# An antibody Fv against a PIN domain-containing protein

The binder covered a largely helical face of a PIN domain-containing protein, where a hydrophobic patch is bordered by charged side chains and short loops. Every structure and binding effect described here was computed rather than measured.

Target: MFLADTNIFLEILLKQDKGEDCKKFLNDNIGNIRITDFSLHSIGVILFKHDKQDIFQKFVEDAMPNTKFLSLPVDLYREVVNARKSLNLDFDDAYQYSIAKHYSLKVVTMDRDFEGIKDVDILFL

Starting Fv: VH: EVQLVESGGGLVQPGGSLRLSCAASGFTFDDYVMHWVRQAPGKGLEWVASIIPKLGTTSYADSVKGRFTISADTSKNTAYLQMNSLRAEDTAVYYCARADKDPDSLFFPFQSYIEYWGQGTLVTVSS VL: DIQMTQSPSSLSASVGDRVTITCRASQSISKYLAWYQQKPGKAPKLLIYSADKLQSGVPSRFSGSRSGTDFTLTISSLQPEDFATYYCQQYLSKYLTFGQGTKVEIK

Predicted structure:
């Protein structure tokens, strides 16, 4: 069971170099992909900023039926702060880490800031 | 003109092996999801396997998982189905099928309907 | 696995009849449903995709509709060439699933 970090989707949406690797991962693991509310909103902000709201609509219609949407319980936001203090993660990464820890998920990401994390399984693309 | 031509069907004993080929023409092969769908005599359609040639991603029906292998050779515009450990219940016409050209899913190319079908090739598993 | 339950399994009808075939998905599949027609000894032919979109070259007497997980293929006025077996198929997931088929026969 995987938590796909925001950059997995953005690599595909913005046609970056690892887009095909990210697409392969998603298709190999269809039905076992989770996405956070933070990632969904971040994608929306980026796409609206570039006047690409039609692409956001297509992302929601086409990607979300094969993913499960997760949010962090409010009581656990102190764990985001703890992750900042103990692991030096920025807010974005600390949030994704906290979700993955709470739901026992493996994080898939291209962000090397997750290197050295030992209590959550990390798959780098 | 889009054409899908299956070959390699025939009579084989239980426990035997057979390799089916699907030669494609009239389109760029690696842009499309390819499927094998079978139909036992007098029965309905049953999906067998799929491949996304560009990604190398495959999917199999539970009934064939571990026994059948789908593959593609994009340089030859050909999909293959290697069938091992054949059983009597594998007796069917096997259709090669191509998905639509432009699936709307950016993330999940498997979300595509079948636009073209080959003529089928008969596989008979009998002693 | 997403199961597709198709009904009826067969029906008898006369030329000019309105024919309705239904297909029920075991879970939400959004709009990702296709309808195929198959005549004896021939490969299937695509009729409808995205639940209600008519494939190019298919007569306008064919239509599809969706209500939740229930999908309907309608032939408004049956023609002699429409006597065939019809299959629905979901394509939401990487595991394609067909309905059992509906045979439309001459009354």
């Amino acid at each position: 069971m995987f938590l796909a970090d925001t950059n997995i989707f953005l690599e595909i949406l913005l046609k970056q170099d690892k887009g095909e690797d990210c697409k392969k991962f998603l298709n190999d693991n269809i039905g076992n992909i989770r996405i956070t509310d933070f990632s969904l909103h971040s994608i929306g902000v980026i796409l609206f900023k570039h006047d690409k709201q039609d692409i956001f609509q297509k992302f929601v219609e086409d990607a979300m039926p094969n993913t499960k949407f997760l949010s962090l319980p409010v009581d656990l936001y102190r764990e985001v702060v703890n992750a900042r203090k103990s692991l030096n993660l920025d807010f974005d990464d600390a949030y994704q880490y906290s979700i993955a820890k709470h739901y026992s998920l493996k994080v898939v990401t291209m962000d090397r800031d997750f290197e050295g994390i030992k209590d959550v399984d990390i798959l780098f693309l | 003109e889009v054409q899908l031509v299956e070959s390699g069907g025939g009579l084989v004993q239980p426990g035997g092996s057979l390799r089916l080929s699907c030669a494609a023409s009239g389109f760029t092969f690696d842009d499309y999801v390819m499927h094998w769908v079978r139909q036992a005599p007098g029965k309905g359609l049953e999906w067998v396997a799929s491949i996304i040639p560009k990604l190398g991603t495959t999917s199999y029906a539970d009934s064939v998982k571990g026994r059948f292998t789908i593959s593609a050779d994009t340089s030859k515009n050909t999909a293959y189905l290697q069938m091992n450990s054949l059983r009597a219940e594998d007796t069917a016409v096997y259709y090669c099928a191509r998905a639509d050209k432009d699936p709307d899913s950016l993330f999940f190319p498997f979300q595509s309907y079948i636009e073209y079908w080959g003529q089928g090739t008969l596989v008979t598993v009998s002693s | 696995d997403i199961q597709m339950t198709q009904s009826p399994s067969s029906l008898s009808a006369s030329v000019g009849d309105r024919v309705t075939i239904t297909c029920r998905a075991s879970q939400s599949i959004s709009k990702y449903l296709a309808w195929y027609q198959q005549k004896p000894g021939k490969a299937p032919k695509l009729l409808i995709y995205s639940a209600d979109k008519l494939q190019s070259g298919v007569p306008s007497r064919f239509s599809g509709s969706r209500s939740g997980t229930d999908f309907t293929l309608t032939i408004s006025s049956l023609q002699p060439e429409d006597f065939a077996t019809y299959y629905c198929q979901q394509y939401l997931s990487k595991y394609l699933t067909f309905g059992q088929g509906t045979k439309v026969e001459i009354k």

H: and L: mark the binder's heavy and light chains, and residues without a prefix belong to the target. Numbering is sequential along each chain.

## CDR-H2 and its partners in CDR-H3

The first design carried H:L55A, trimming a leucine that lay against Lys23 and Lys24. Predicted binding resembled that of the running best, the starting Fv, which was kept. The alanine had no steady contact, H:Phe107 and H:Pro109 lost some packing, and H:Gln111 gained a hydrogen bond to the Asp62 backbone. Packing on these flexible lysines was probably worth little.

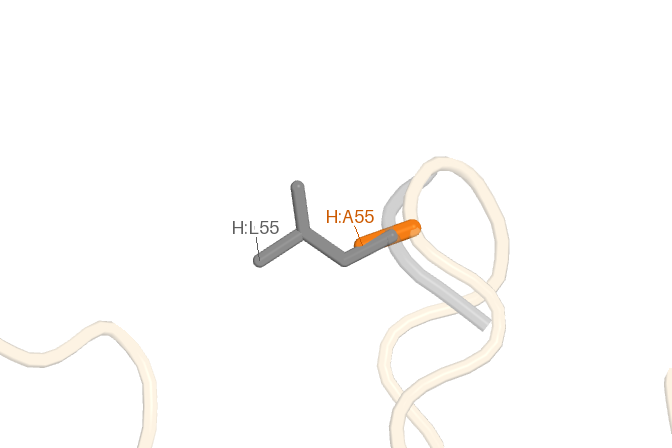
H:L55A, with the old binder laid onto the new pose, the old side chain gray and the new one orange; target residues, blue in the close-ups, are too distant to appear. In every panel, a dashed line is a polar contact in that particular model; the description keeps to bonds found in a majority of the models.

H:T57L + H:F107Y changed a threonine that touched Asn27 and hydrogen-bonded to Asp28, and a phenylalanine nestled among Phe9, Ile12, Leu13, Leu26, Phe59 and Ala63. Applied to the running best, the pair was predicted to disfavor binding strongly. No reliable pose emerged. Leucine lacks threonine's hydroxyl, while tyrosine would bring one into a nonpolar pocket; either could have been costly.

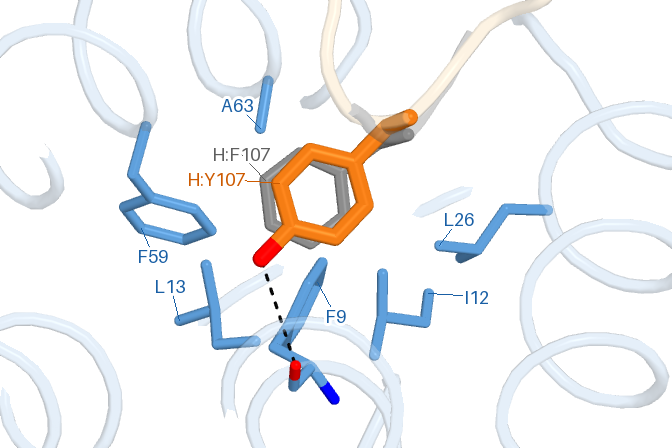
H:F107Y among Phe9, Ile12, Leu13, Leu26, Phe59 and Ala63.

H:T57S + H:Q111P altered the same threonine and a glutamine that grazed Asp62 and Asn66. When these were introduced, predicted binding declined sharply, and the Fv could not be placed with confidence. Serine keeps the hydroxyl but loses a methyl, and proline may have distorted CDR-H3, though their effects could not be separated.

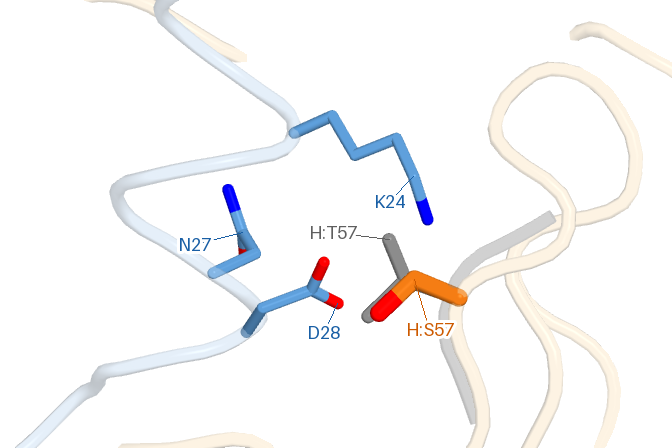
H:T57S near Lys24, Asn27 and Asp28, with the variant laid onto the earlier pose.

## The tip of CDR-H3

H:S105K + H:F108N replaced a serine at the fringe of Asp62 and a phenylalanine resting on Leu26, Ile30 and Asn66. Once they were made, the modelled interaction was undermined, and the pose became uncertain. A small amide seems a poor substitute for a ring on that largely nonpolar surface, although the lysine may also have mattered.

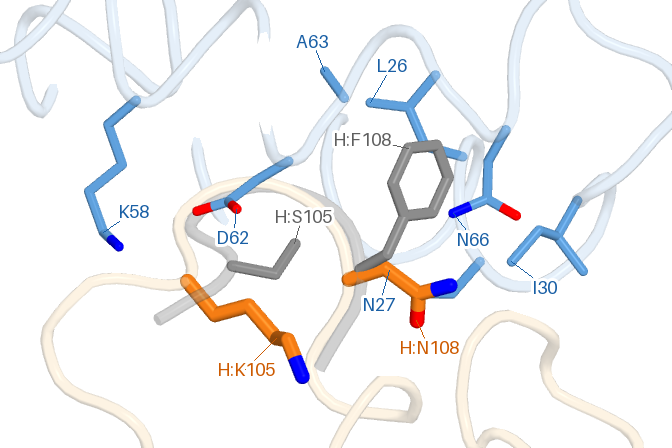
H:S105K + H:F108N laid onto the earlier pose, near Leu26, Ile30, Lys58, Asp62 and Asn66.

H:S105I + H:P109L changed that serine again, along with a proline touching Lys23. The pair left the Fv a much stronger predicted binder, and this design became the running best. H:Ile105 still only brushed Asp62, but H:Leu109 lay against Lys23 and Asn27 and made a backbone hydrogen bond to Asn27. H:Ile52 also reached Asn27, H:Phe108 reached Thr67, and H:Gln111 bonded to Asn66. Replacing proline frees a backbone NH and may have let the loop settle, but neither edit was tested alone.

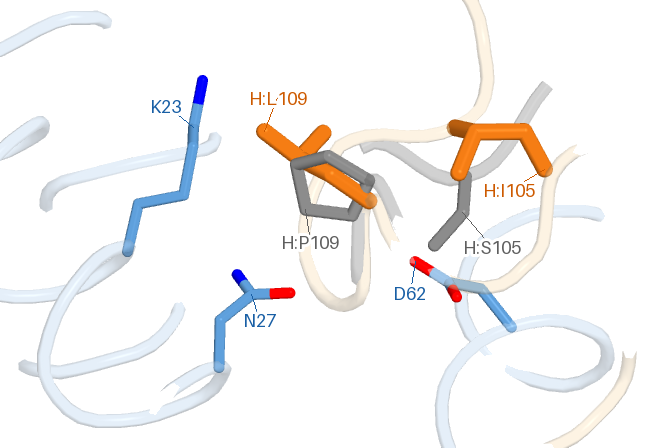
H:S105I + H:P109L beside Lys23, Asn27 and Asp62.

Next came H:F108I + L:S30G. The phenylalanine now spanned Leu26, Ile30, Ala63, Asn66 and Thr67, while the serine just skimmed Pro65. Computed binding after these edits was far weaker. The Fv took a different pose, with H:Ile108 glancing off Asn27, Ile30 and Asn66, and the L:Gly30 backbone bonding to Gln57. Hydrophobicity alone may not replace a broad, flat ring, although glycine could also have loosened CDR-L1.

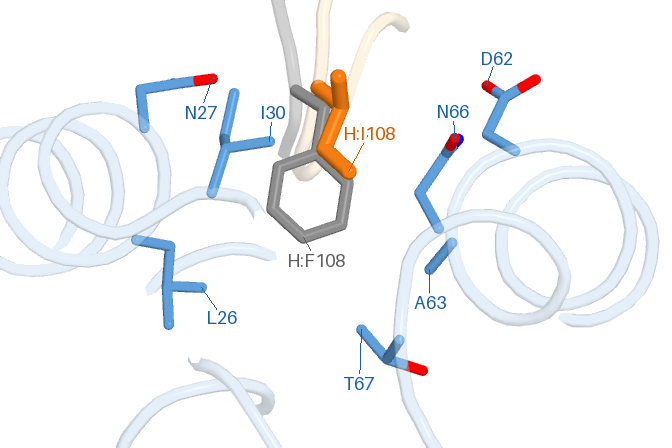
H:F108I near Leu26, Asn27, Ile30, Ala63, Asn66 and Thr67.

H:D104N + H:L106F neutralized an aspartate salt-bridged to Lys58 and enlarged a leucine loosely touching Ile12, Leu13, Lys23 and Asp62. Predicted binding by this variant trailed far behind that of the running best. The pose shifted: H:Phe106 entered the hydrophobic pocket, H:Phe107 gave up Phe9, Ile12 and Leu13 and moved onto Asn66, and H:Asn104 bonded to the Asp62 backbone. The new ring apparently displaced its neighbor, and the salt bridge was lost too.

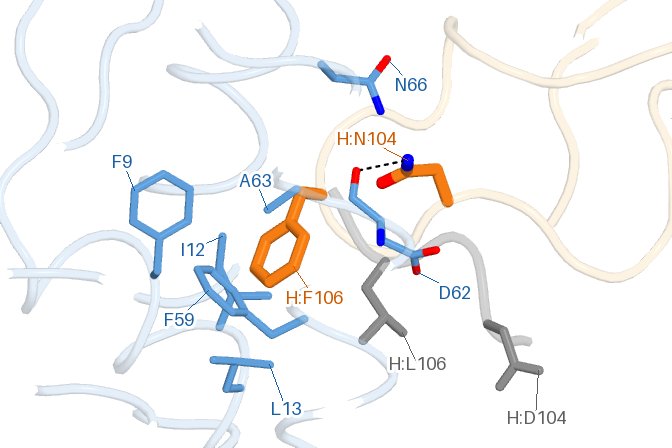
H:D104N + H:L106F near Phe9, Ile12, Leu13, Phe59 and Asp62, with the old binder laid onto the new pose.

## The surface from Glu61 to Thr67

H:F108R + L:K31R put arginine in place of both the ring spanning Leu26 to Thr67 and a lysine paired with Glu61. Applied to the running best, they heavily disfavored binding in the prediction, leaving no dependable pose. Burying a charge against Leu26 and Ile30 seemed the likelier problem, since the light-chain edit conserved its charge.

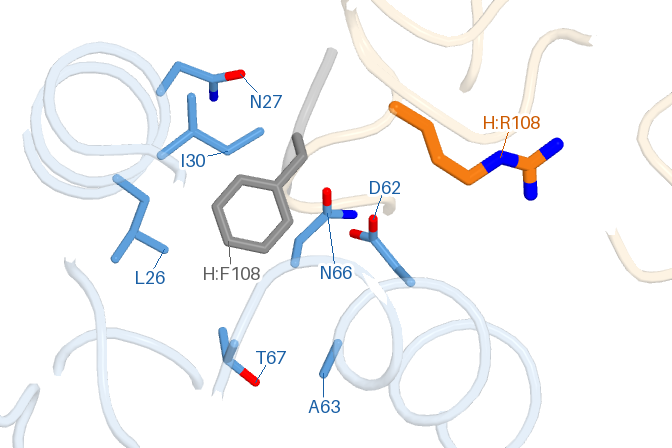
H:F108R near Leu26, Ile30, Ala63, Asn66 and Thr67.

L:K31R + L:L92G combined that lysine edit with removal of a leucine that packed on Pro65 and Asn66 and bonded to Asn66 through its backbone. With both introduced, modelled binding declined. L:Arg31 kept the Glu61 salt bridge, whereas L:Gly92 lost the packing and the hydrogen bond and hardly reached Asn66. That points to the glycine, without isolating it.

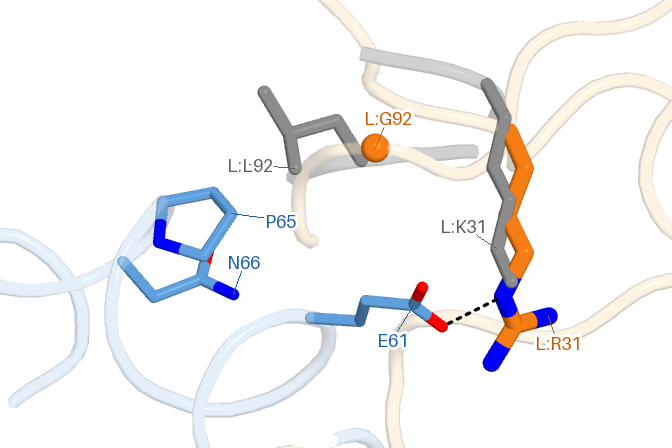
L:K31R + L:L92G beside Glu61, Pro65 and Asn66.

H:L106I + H:F108N changed the leucine at the pocket's edge, near Ile12 and Leu13, and the ring covering Leu26, Ile30 and Thr67. Once both were made, the predicted interaction was badly undermined, with no trustworthy placement. Both designs containing H:Asn108 had now lost ground, consistent with a need for the ring, though isoleucine's branching may have strained the loop as well.

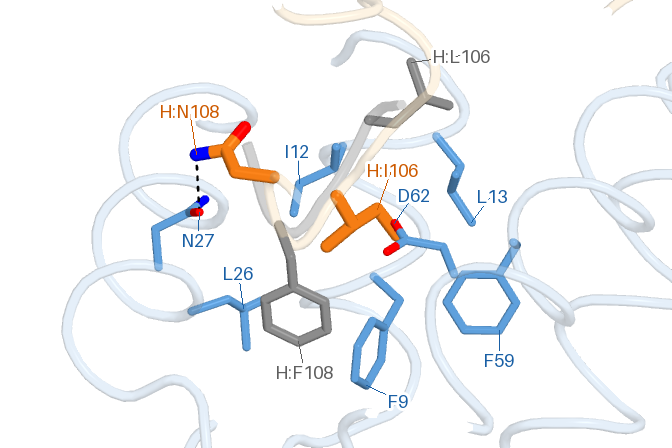
H:L106I + H:F108N near Phe9, Ile12, Leu13, Leu26, Asn27 and Phe59.

H:Q111R lengthened and charged a side chain that hydrogen-bonded to Asn66. It left the Fv a stronger predicted binder and was carried forward. The arginine kept that bond, packed on Asp62 and Pro65, and engaged Asp62 through both a salt bridge and a bond to its backbone. H:Phe110 gained a backbone bond to Asn27, while L:Tyr32 lost its bond to the Glu61 backbone. This single edit earns the credit, probably because arginine could pair with the acid without abandoning Asn66.

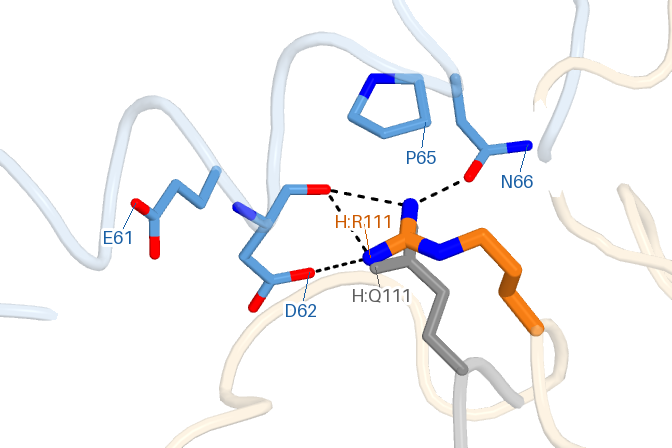
H:Q111R among Glu61, Asp62, Pro65 and Asn66.

## The hydrophobic patch and its rim

H:L55V + H:F108G shortened the leucine on Lys23 and Lys24 and removed the ring, whose contacts now included Ile33. Binding after these edits was predicted to be far weaker, and no convincing pose was found. Since alanine had been tolerated at H:55, the likelier cause was the glycine, which would leave a cavity and a slacker loop.

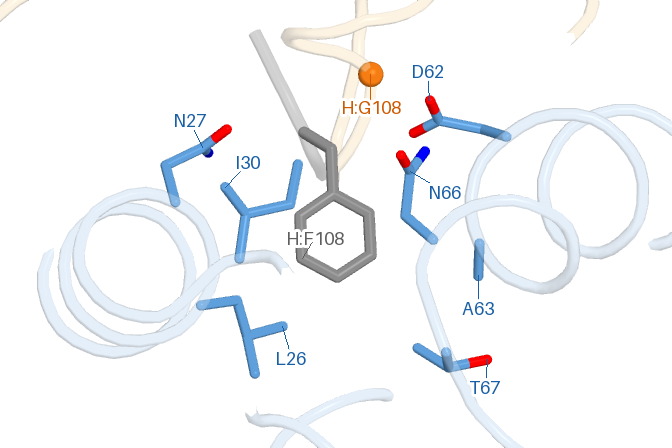
H:F108G near Leu26, Ile30, Ala63, Asn66 and Thr67.

H:F110L + L:Y32W changed a phenylalanine lying on Asn27 and Ile30 and a tyrosine lying on Pro65. Computed binding resembled that of the running best, which stayed in place. H:Leu110 retained only the backbone bond to Asn27. L:Trp32 packed on Glu61 and bonded to its backbone, and L:Lys31 regained its salt bridge there, but H:Asp104 and H:Arg111 lost some contact with Lys58 and Asp62, respectively. Gains and losses may have cancelled.

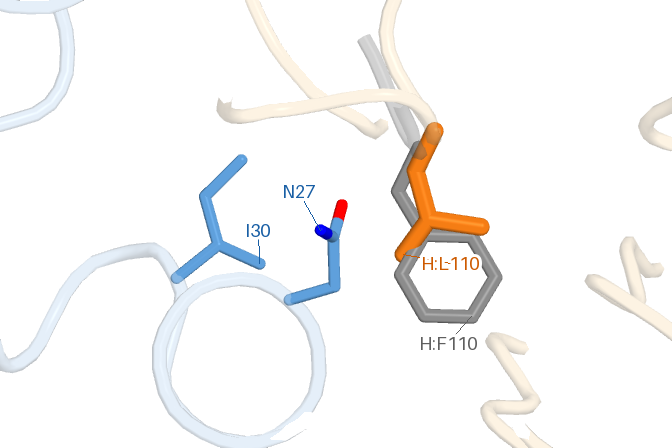
H:F110L beside Asn27 and Ile30.

H:F107L + L:S30Y changed the phenylalanine in the pocket around Phe9 and Phe59, and a serine that by now had no steady contact. Applied to the running best, the pair was predicted to favor binding, and both edits were kept. H:Leu107 held most of the pocket contacts and the backbone bonds to Asn27 and Asp62, adding Ala63 and ceding Leu13 to H:Leu106. H:Leu109 regained Lys23, and L:Tyr30 packed on Pro65. A snugger pocket fit, the new ring on proline, or both could explain the gain.

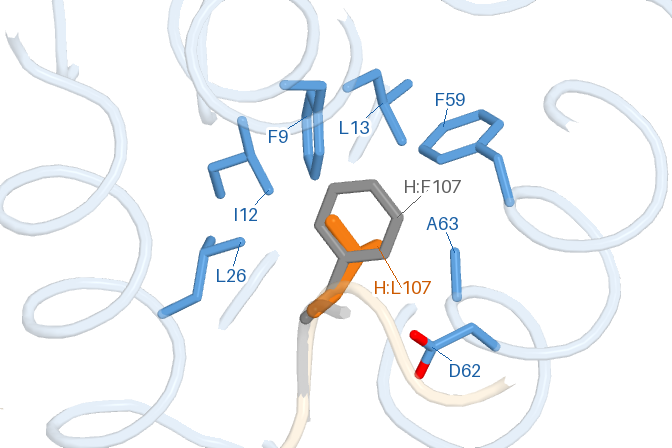
H:F107L among Phe9, Ile12, Leu13, Leu26, Phe59, Asp62 and Ala63.

## The interface as a whole

The best design carried H:S105I + H:F107L + H:P109L + H:Q111R + L:S30Y. Its interface was modelled with confidence, and its predicted binding far surpassed that of the starting Fv.

Final Fv: VH: EVQLVESGGGLVQPGGSLRLSCAASGFTFDDYVMHWVRQAPGKGLEWVASIIPKLGTTSYADSVKGRFTISADTSKNTAYLQMNSLRAEDTAVYYCARADKDPDILLFLFRSYIEYWGQGTLVTVSS VL: DIQMTQSPSSLSASVGDRVTITCRASQSIYKYLAWYQQKPGKAPKLLIYSADKLQSGVPSRFSGSRSGTDFTLTISSLQPEDFATYYCQQYLSKYLTFGQGTKVEIK

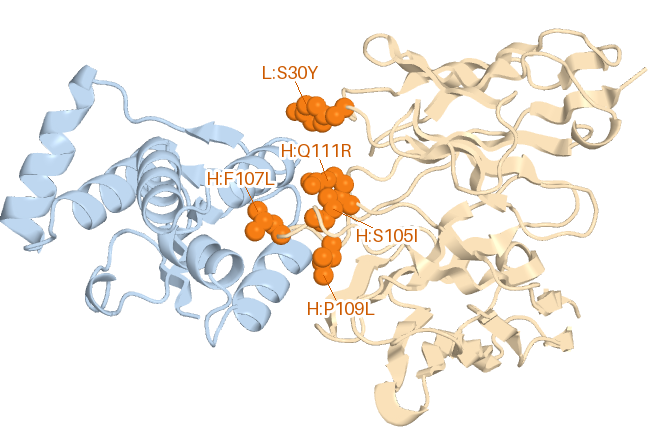
The final complex, with the target pale blue, the binder pale orange and side chains that differ from the start as orange spheres.

The predictions favored a CDR-H3 that fills the hydrophobic patch while its backbone bonds to Asn27 and Asp62. That meant a nonpolar side chain, leucine or phenylalanine, at H:107 in the Phe9 and Phe59 pocket, and phenylalanine at H:108 over Leu26 and Ile30. Every design replacing H:Phe108 fared worse, although each carried a second edit.

Around this core, they favored arginine at H:111 for Asp62, isoleucine at H:105 together with leucine at H:109, and L:Tyr30, gained alongside H:Leu107, against Pro65. H:Thr57 on Asp28, H:Asp104 on Lys58 and L:Leu92 on Pro65 and Asn66 looked worth keeping, whereas H:55, H:110 and L:32 appeared more tolerant. On the evidence of paired edits, the predictions argued against polar groups in the hydrophobic patch, a competing ring at H:106, proline at H:111 and glycine in place of a packing side chain.